# Design review: an antibody Fv against a DUF4440 domain-containing protein

Target, a DUF4440 domain-containing protein: MIINKLNEIDEIINRETKAWDTKDVELLLSIFHPDIVWFWPKKNDSHNPLDWESPLGKFNYERWKGIYLEMFSKYKLLKNDRKTVDIKMTKDGNGAFAVVDIDTTWEGEGGKKIHWFGRTGKTYVKRDQEWKLISHFGPLLY

Starting Fv: VH: QVQLVQSGAEVKKPGASVKVSCKASGYNFSVSIISWVRQAPGQGLEWMGWIFTEDGSTNYAQKLQGRVTMTTDTSTSTAYMELRSLRSDDTAVYYCAREPNPLIDEEDLWGRGTLVTVSS VL: DIQMTQSPSSVSASVGDRVTITCRASQGIFNGLAWYQQKPGKAPKLLIYAASNRLSGVPSRFSGSGSGTDFTLTISSLQPEDFATYYCQQEDDSPATFGGGTKVEIK

A model of the two together, with the target as the first chain:
């Protein structure tokens, strides 16, 4: 049933949003496939993929946990507007592509701001009855 | 101030052990990875391993497996690196470092180094 | 273990010169490559992580490029404070091996 599979992708997208909103690092990491690639534009350079980077590097549970725990301990979430634009399933129903627009603002000590803004692409695979995020690309400015 | 303060220089004989300390201040020690890197005199950098302070998980260079132990004491914000069965080629400056956080664009943080000299 | 072959081992250069340092990994490491600067008697300092991402506070004359196995650090116009030893490090797989270093010396 295609609608049930779309609902499953909506659920994992919303679970990621909840993890950010509640600063729940364990929930966030539970979404990630071990082979996840998280890839985004360097700073304000949005549309040349040759300049994009994967600054978190290869997924490592302890390293990524430490990164998120430190960020969440130093920054408060001011805004996290996330909108699912579209979801497309693979023909076999075991993969998905999603487009999610984000507008997220964090504030740290001294009023320092971090702003995540733009259109993201996310890919998911279903393995052993669980959906996992296997790639994130963006945001592209729009 | 955010810093890592390492214990002082040590002179050891072959076969002994050394335990170098690395005390953190000015940041949340309990959620970080502390890496250990050594440098023999006149030589390049050698990665030894890391410890995750939150749960004590470690990852060691295979060449040092069985001789190295990394630990933390969160109550004192201190990381430790113990190297056993010392040999003369273990003579080096031993550094601890906190990994940078790319999400918040923080720089890396290094101790000043601890010279360990192994001589007969 | 992933071997990191860094070249040249040293370079003599003048202020204002463009300096290029290379690292080659013995297997693909995607972008898991960092560049460090070390001055005599000092701890290393991270310049570039994830192959091309310059840390805040690092001068724009430093740039990193490459992916897979071949990586380059470029100093576009050498300054007096840039005379140091530079190391690459791969962080794709354990052990997180360093290259052998490149000493940049005054000509």
């Amino acid at each position: 049933m295609i609608i049930n599979k779309l609902n499953e992708i909506d659920e994992i997208i919303n679970r990621e949003t909840k993890a950010w909103d509640t600063k729940d690092v364990e929930l966030l990491l539970s979404i990630f496939h071990p082979d996840i690639v998280w890839f985004w534009p360097k700073k304000n350079d949005s549309h040349n993929p040759l300049d994009w980077e994967s600054p978190l590097g290869k997924f490592n549970y302890e390293r990524w946990k430490g990164i998120y725990l430190e960020m969440f301990s130093k920054y408060k979430l001011l805004k996290n507007d996330r909108k699912t634009v579209d979801i497309k399933m693979t023909k076999d129903g075991n993969g998905a592509f999603a487009v999610v627009d984000i507008d997220t603002t964090w504030e740290g000590e001294g009023g320092k701001k971090i702003h995540w803004f733009g259109r993201t692409g996310k890919t998911y695979v279903k393995r052993d009855q669980e959906w996992k995020l296997i790639s994130h690309f963006g945001p592209l400015l729009y | 101030q955010v810093q890592l303060v390492q214990s002082g220089a040590e002179v050891k004989k072959p076969g002994a052990s050394v335990k170098v300390s690395c005390k953190a201040s000015g940041y949340n020690f309990s959620v970080s990875i502390i890496s250990w890197v050594r440098q023999a005199p006149g030589q390049g950098l050698e990665w030894m391993g890391w410890i995750f302070t939150e749960d004590g998980s470690t990852n060691y260079a295979q060449k040092l497996q069985g001789r190295v132990t990394m630990t933390t004491d969160t109550s004192t914000s201190t990381a430790y690196m113990e190297l056993r069965s010392l040999r003369s080629d273990d003579t080096a400056v031993y550094y601890c470092a906190r990994e940078p956080n790319p999400l918040i664009d923080e720089e890396d943080l290094w101790g000043r180094g601890t010279l360990v000299t192994v001589s007969s | 273990d992933i071997q990191m072959t860094q070249s040249p081992s040293s370079v003599s250069a003048s202020v204002g010169d463009r300096v290029t340092i290379t690292c080659r990994a013995s297997q693909g490491i995607f972008n898991g490559l960092a560049w460090y600067q070390q001055k005599p008697g000092k701890a290393p300092k991270l310049l570039i992580y994830a192959a091309s991402n310059r840390l805040s506070g690092v001068p724009s004359r430093f740039s990193g490029s490459g992916s897979g196995t071949d990586f380059t650090l470029t100093i576009s116009s050498l300054q007096p404070e840039d005379f140091a030893t530079y190391y690459c490090q791969q962080e794709d797989d354990s052990p997180a091996t360093f290259g052998g270093g490149t000493k940049v010396e005054i000509k």

The site centred on a target helix, roughly Glu62 to Lys74, and the preceding loop around Glu53 to Leu56. The heavy chain lay along the helix, with heavy-chain Leu103 among the hydrophobic target residues Trp40, Leu56, Ile67, Tyr68 and Met71, while the light chain met the loop. Residues are numbered sequentially along each chain.

All structures and binding effects here were computed, and would need experiments to confirm them. Each variant was compared with the baseline, the best design up to that point.

## CDR-H1, CDR-H2 and the target helix

Heavy-chain Val31→Ser/Trp50→Tyr/Pro102→Met/Glu106→Trp made predicted binding much weaker. On the heavy chain, Val31 had rested against target Leu69 and Glu70, Trp50 against target Glu62, and Pro102 against target Pro55 and Ile67, while Glu106 had formed a salt bridge with target Lys74. The variant could not be placed reliably, and no single change could be blamed.

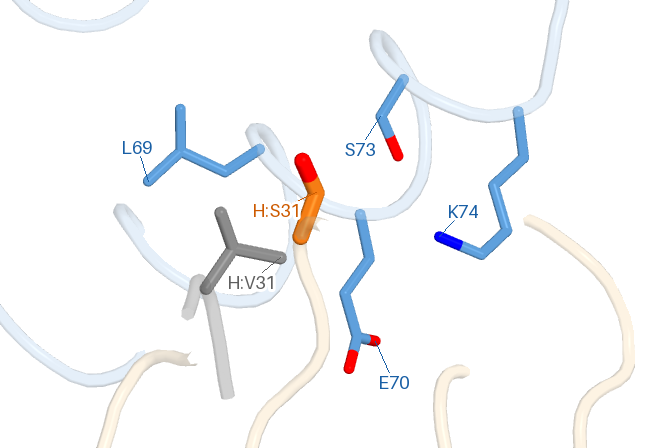
Heavy-chain Val31→Ser is shown near target Leu69, Glu70, Ser73 and Lys74, with the old side chain gray, the new one orange and the target residues blue. The close-ups each come from a single predicted structure, whose polar contacts are dashed; the text goes by what most predictions agree on, which may be fewer bonds.

The variant with heavy-chain Phe52→His and light-chain Phe30→Ile was predicted to bind less tightly than the baseline. The smaller, more polar histidine kept target Gly66 but let go of Glu62 and Lys65, and heavy-chain Glu54 lost its salt bridge to that lysine. Light-chain position 30 traded target Ser54 for Lys58. Either missing phenyl ring could have contributed.

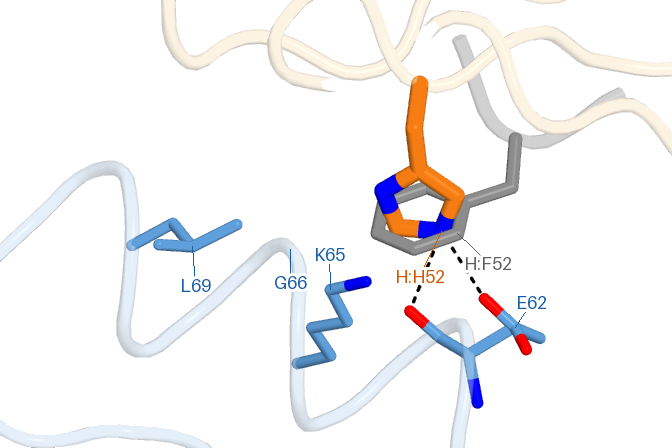
Heavy-chain Phe52→His is shown with target Glu62, Lys65, Gly66 and Leu69.

In silico, the affinity of the heavy-chain Ile33→Arg variant improved, and it became the baseline. Isoleucine had leaned on target Arg63, whereas arginine only grazed target Glu62 and Arg63. Heavy-chain Val31 gained contact with target Ser73, but heavy-chain Phe52 and Glu54 both lost target Lys65. These contacts did not readily explain the gain.

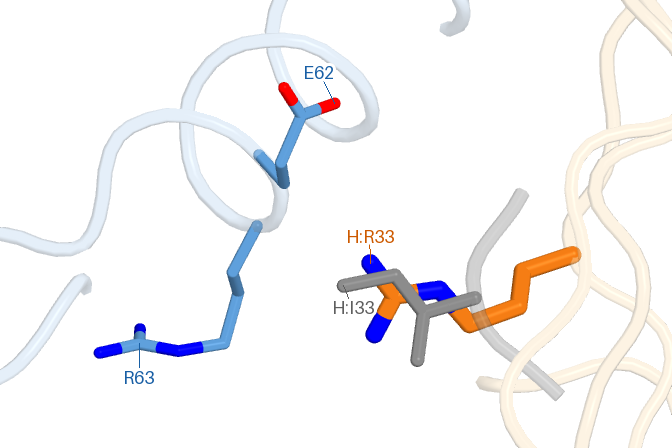
Heavy-chain Ile33→Arg is shown beside target Glu62 and Arg63.

Heavy-chain Arg33→Lys with light-chain Phe30→Val sharply lowered predicted affinity, leaving no dependable model of the complex. The light-chain phenylalanine had spanned target Ser54, Gly57 and Lys58, a surface valine was probably too small to cover. Lysine kept arginine's charge but not its shape, and may have shared responsibility.

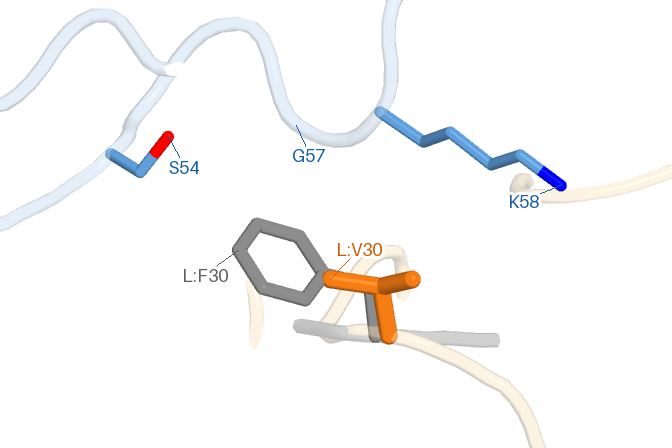
Light-chain Phe30→Val is laid onto the earlier design's pose, near target Ser54, Gly57 and Lys58.

## The light chain and the target loop

Light-chain Asn31→Ser made modelled binding weaker. This CDR-L1 asparagine had hydrogen-bonded to the backbone of target Ser54, which serine hardly reached. The shorter side chain probably cost that bond, and added contact between light-chain Ala50 and target Pro55 did not compensate.

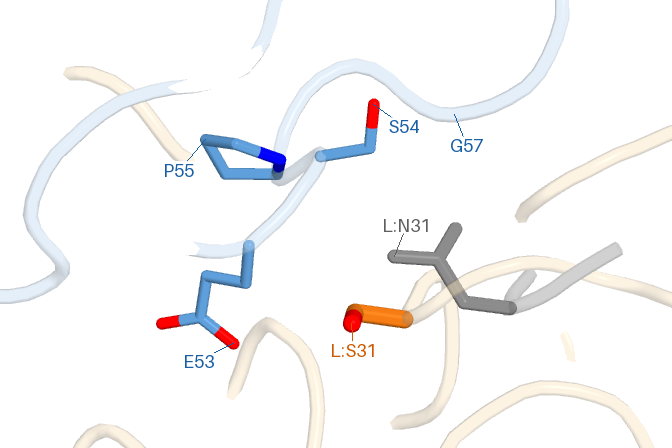
Light-chain Asn31→Ser is shown with target Glu53, Ser54, Pro55 and Gly57.

The light-chain Phe30→Asn/Asn31→Ser/Asn53→Arg/Leu55→Gln variant was computed to bind far less tightly than the baseline. Light-chain Asn30 and Ser31 merely brushed the target loop that their predecessors had held. Light-chain Arg53 replaced a hydrogen bond to target Glu53 with a salt bridge, while light-chain position 55 made no lasting contact before or after. The looser CDR-L1 grip was one plausible cause.

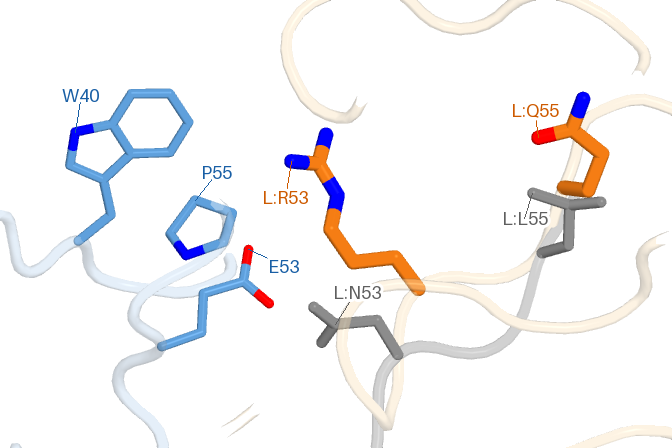
Light-chain Asn53→Arg/Leu55→Gln is shown with target Trp40, Glu53 and Pro55.

With heavy-chain Val31→Asp/Ile104→Leu and light-chain Asn53→Arg/Asp92→Ser, affinity declined steeply in silico. The new contacts were too uncertain to describe. Heavy-chain Val31 had touched target Leu69, Glu70 and Ser73, so aspartate may have brought like charges together. Heavy-chain Ile104 had fitted against target Glu70, Met71 and Tyr75, where leucine's different branching could also have mattered.

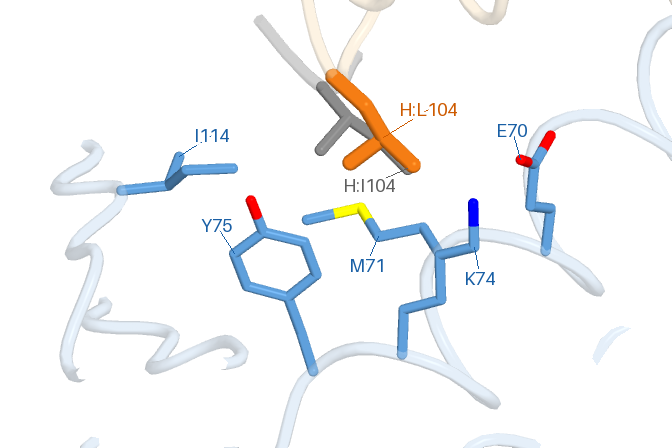
Heavy-chain Ile104→Leu is shown among target Glu70, Met71, Lys74, Tyr75 and Ile114.

Pairing heavy-chain Arg33→Ile with light-chain Phe30→Ser greatly lowered expected affinity. The reversion came with a return of the starting heavy-chain contacts to target Arg63, Lys65 and Leu69, but light-chain Ser30 held none of the loop that phenylalanine had covered. Undoing an earlier gain and removing the ring probably both counted.

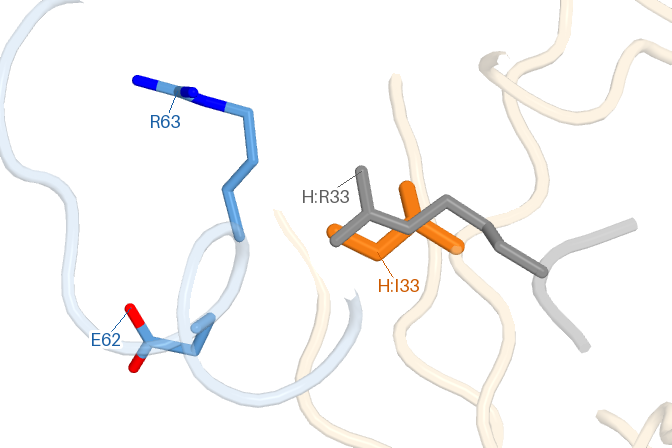
Heavy-chain Arg33→Ile is shown next to target Glu62 and Arg63.

## CDR-H2, the CDR-H3 tip and CDR-L2

Heavy-chain Phe52→Val made predicted binding much weaker. The ring had lain over target Gly66 and Leu69, and with valine no reliable arrangement emerged. Glycine leaves a helix surface exposed, which a broad, flat ring probably covered better than a short, branched side chain could.

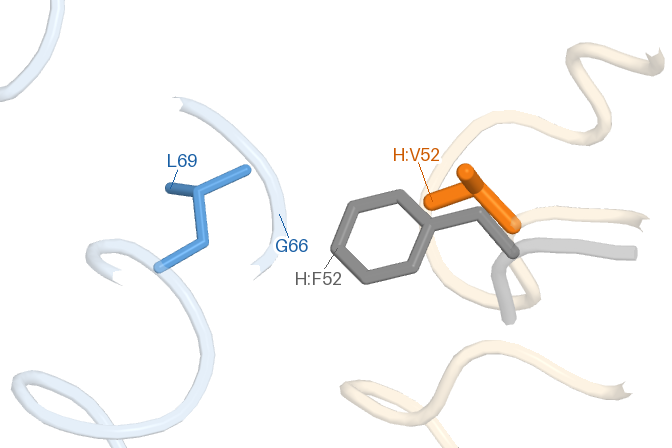
Heavy-chain Phe52→Val is shown with target Gly66 and Leu69.

The variant combining heavy-chain Phe52→Pro/Leu103→Glu with light-chain Asn31→Gly/Asp92→Leu was expected to bind far less tightly than the baseline. Its position on the target was uncertain. It introduced a charge where leucine had occupied the hydrophobic pocket, and removed both the ring over target Gly66 and the side chain bonded to target Ser54. Any of these could have been costly.

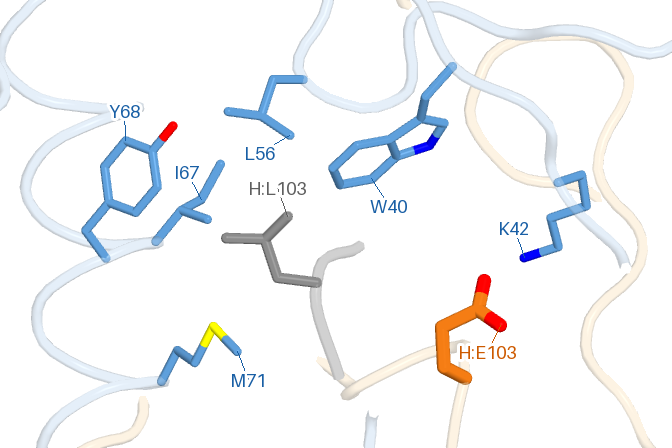
Heavy-chain Leu103→Glu is laid onto the earlier design's pose, among target Trp40, Lys42, Leu56, Ile67, Tyr68 and Met71.

Computed affinity for heavy-chain Phe52→Thr/Ile104→Leu fell far below the baseline. Threonine found no stable contact with the target. Leucine kept target Met71 and Tyr75, lost target Glu70, and hydrogen-bonded through its backbone to target Lys112. Light-chain Asn53 also lost its bond to target Glu53. The earlier valine result pointed to the missing ring, without clearing the leucine.

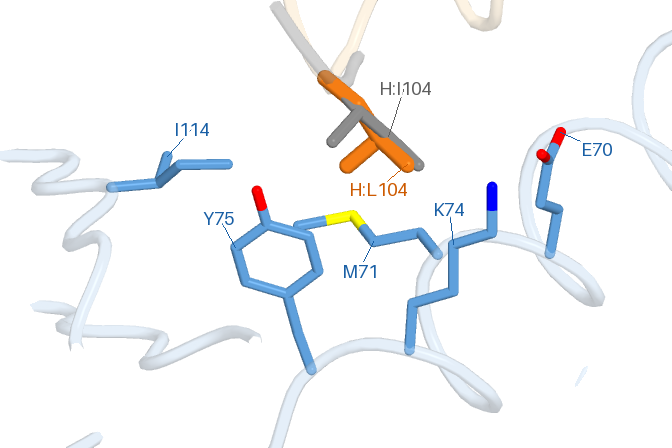
Heavy-chain Ile104→Leu is shown with target Glu70, Met71, Lys74, Tyr75 and Ile114.

On its own, light-chain Asn53→Arg lowered predicted affinity considerably. Its hydrogen bond to target Glu53 became a salt bridge, and the backbone of light-chain Glu91 gained a hydrogen bond to target Arg63. These apparently favourable contacts left the loss unexplained.

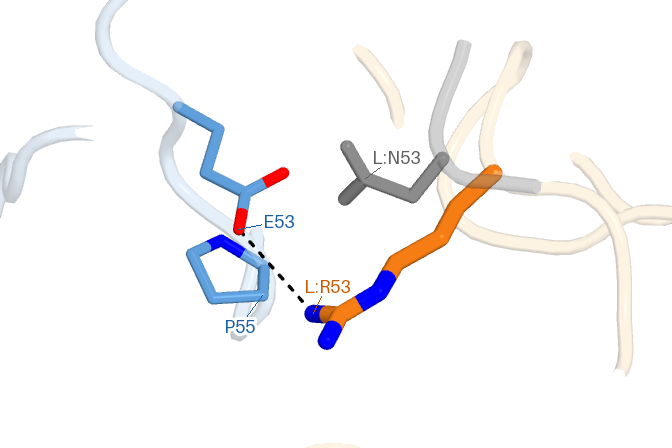
Light-chain Asn53→Arg is shown beside target Glu53 and Pro55.

Heavy-chain Leu103→Phe made modelled binding far weaker. Phenylalanine touched all of leucine's pocket partners and reached target Trp116 as well. The contacts alone did not explain the drop, though the bulkier, rigid ring may have crowded a pocket that leucine already filled.

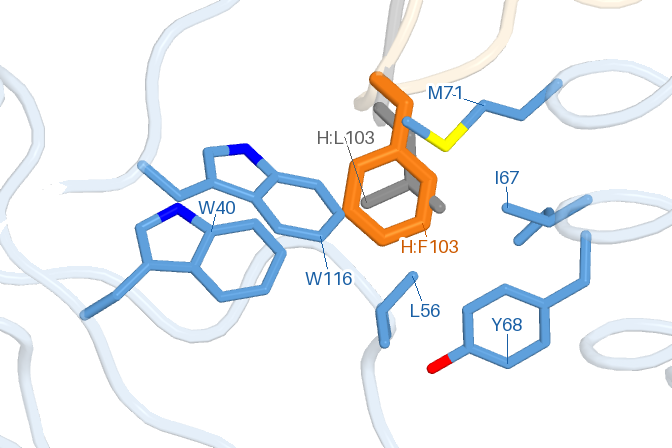
Heavy-chain Leu103→Phe is shown among target Trp40, Leu56, Ile67, Tyr68, Met71 and Trp116.

## CDR-L3 and the rim of the site

The light-chain Asn31→Ser/Asn53→Arg/Asp92→Tyr/Ser94→Asp variant was predicted to bind more tightly than the baseline, and all its changes were carried forward. Where light-chain Asp92 had only skimmed target Lys58, tyrosine lay against target Gly57 and Lys58 and made a backbone-to-backbone hydrogen bond with the latter. Light-chain Asp94, at a previously unengaged position, formed a salt bridge with target Arg63.

The Fv also shifted on the target. Light-chain Ser31 grazed target Trp52 and Glu53, light-chain Arg53 paired with that glutamate, and light-chain Phe30 reached target Phe39. Since the serine and arginine had each fared worse alone, the gain plausibly came from CDR-L3 or the altered placement, though neither was isolated.

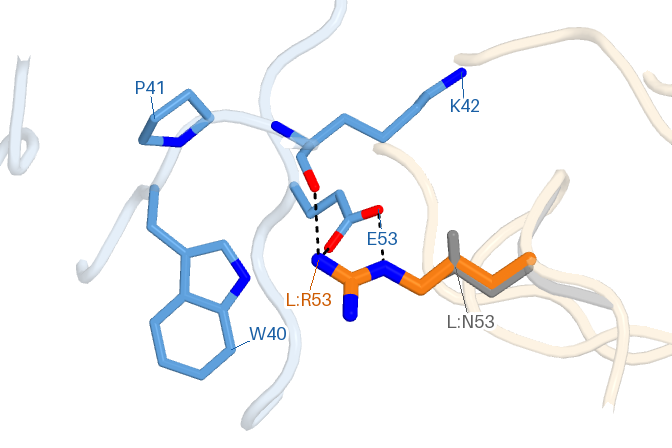
Light-chain Asn53→Arg is shown with the old binder laid onto the new pose, near target Trp40, Pro41, Lys42 and Glu53.

In silico, heavy-chain Asp55→Leu with light-chain Glu91→Tyr improved affinity over the baseline, and both changes were kept. The CDR-H2 aspartate had formed a salt bridge with target Lys65 but sat close to the like charge of target Glu62. Leucine instead made a hydrophobic contact with target Leu69. Light-chain position 91 had no persistent target contact in either form. Exchanging repulsion for packing was a likely benefit, although the tyrosine could have helped indirectly.

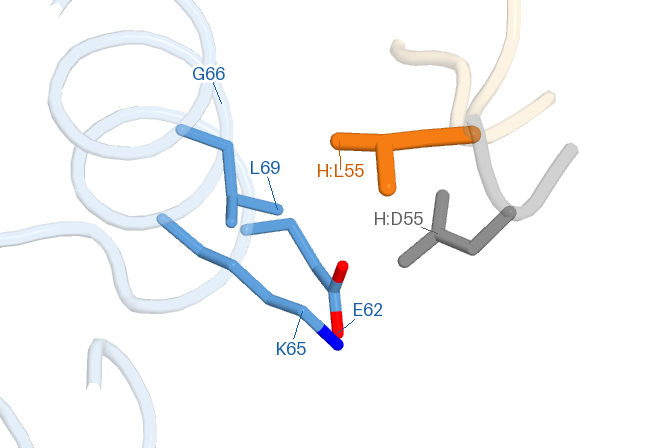
Heavy-chain Asp55→Leu is shown with target Glu62, Lys65, Gly66 and Leu69.

## The whole interface

That variant was the best overall, with a confidently modelled interface and much stronger predicted binding than the starting Fv. It carried heavy-chain Ile33→Arg/Asp55→Leu and light-chain Asn31→Ser/Asn53→Arg/Glu91→Tyr/Asp92→Tyr/Ser94→Asp.

Final Fv: VH: QVQLVQSGAEVKKPGASVKVSCKASGYNFSVSRISWVRQAPGQGLEWMGWIFTELGSTNYAQKLQGRVTMTTDTSTSTAYMELRSLRSDDTAVYYCAREPNPLIDEEDLWGRGTLVTVSS VL: DIQMTQSPSSVSASVGDRVTITCRASQGIFSGLAWYQQKPGKAPKLLIYAASRRLSGVPSRFSGSGSGTDFTLTISSLQPEDFATYYCQQYYDDPATFGGGTKVEIK

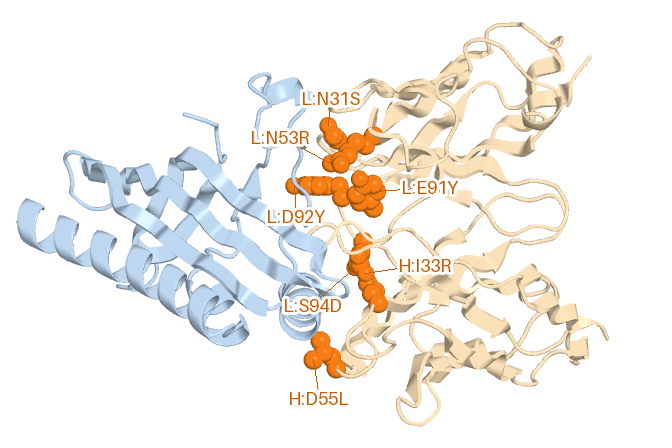
The whole final complex is shown with the target pale blue, the binder pale orange and the side chains that differ from the start as orange spheres.

On the heavy chain, the predictions favoured Leu103 in the target's hydrophobic pocket, Phe52 over target Gly66, and arginine at position 33 near target Arg63. Heavy-chain Asn101 supplied hydrogen bonds to target Ile67 and Glu70, while heavy-chain Ile104 met target Met71 and Tyr75, and heavy-chain Leu55 met target Leu69.

On the light chain, they favoured a combination with aromatic Phe30 and Tyr92 along the target loop and acidic Asp93 and Asp94 opposite target Lys58 and Arg63. Light-chain Ser31 and Arg53 ended up hydrogen-bonded to the backbones of target Trp52 and Lys42, respectively, but succeeded only alongside the CDR-L3 changes.

The predictions argued against enlarging heavy-chain Leu103 or shrinking heavy-chain Phe52. From combined changes only, they also argued against putting a charge in the pocket or replacing light-chain Phe30. An added salt bridge or extra contact was not, by itself, a reason to expect tighter binding.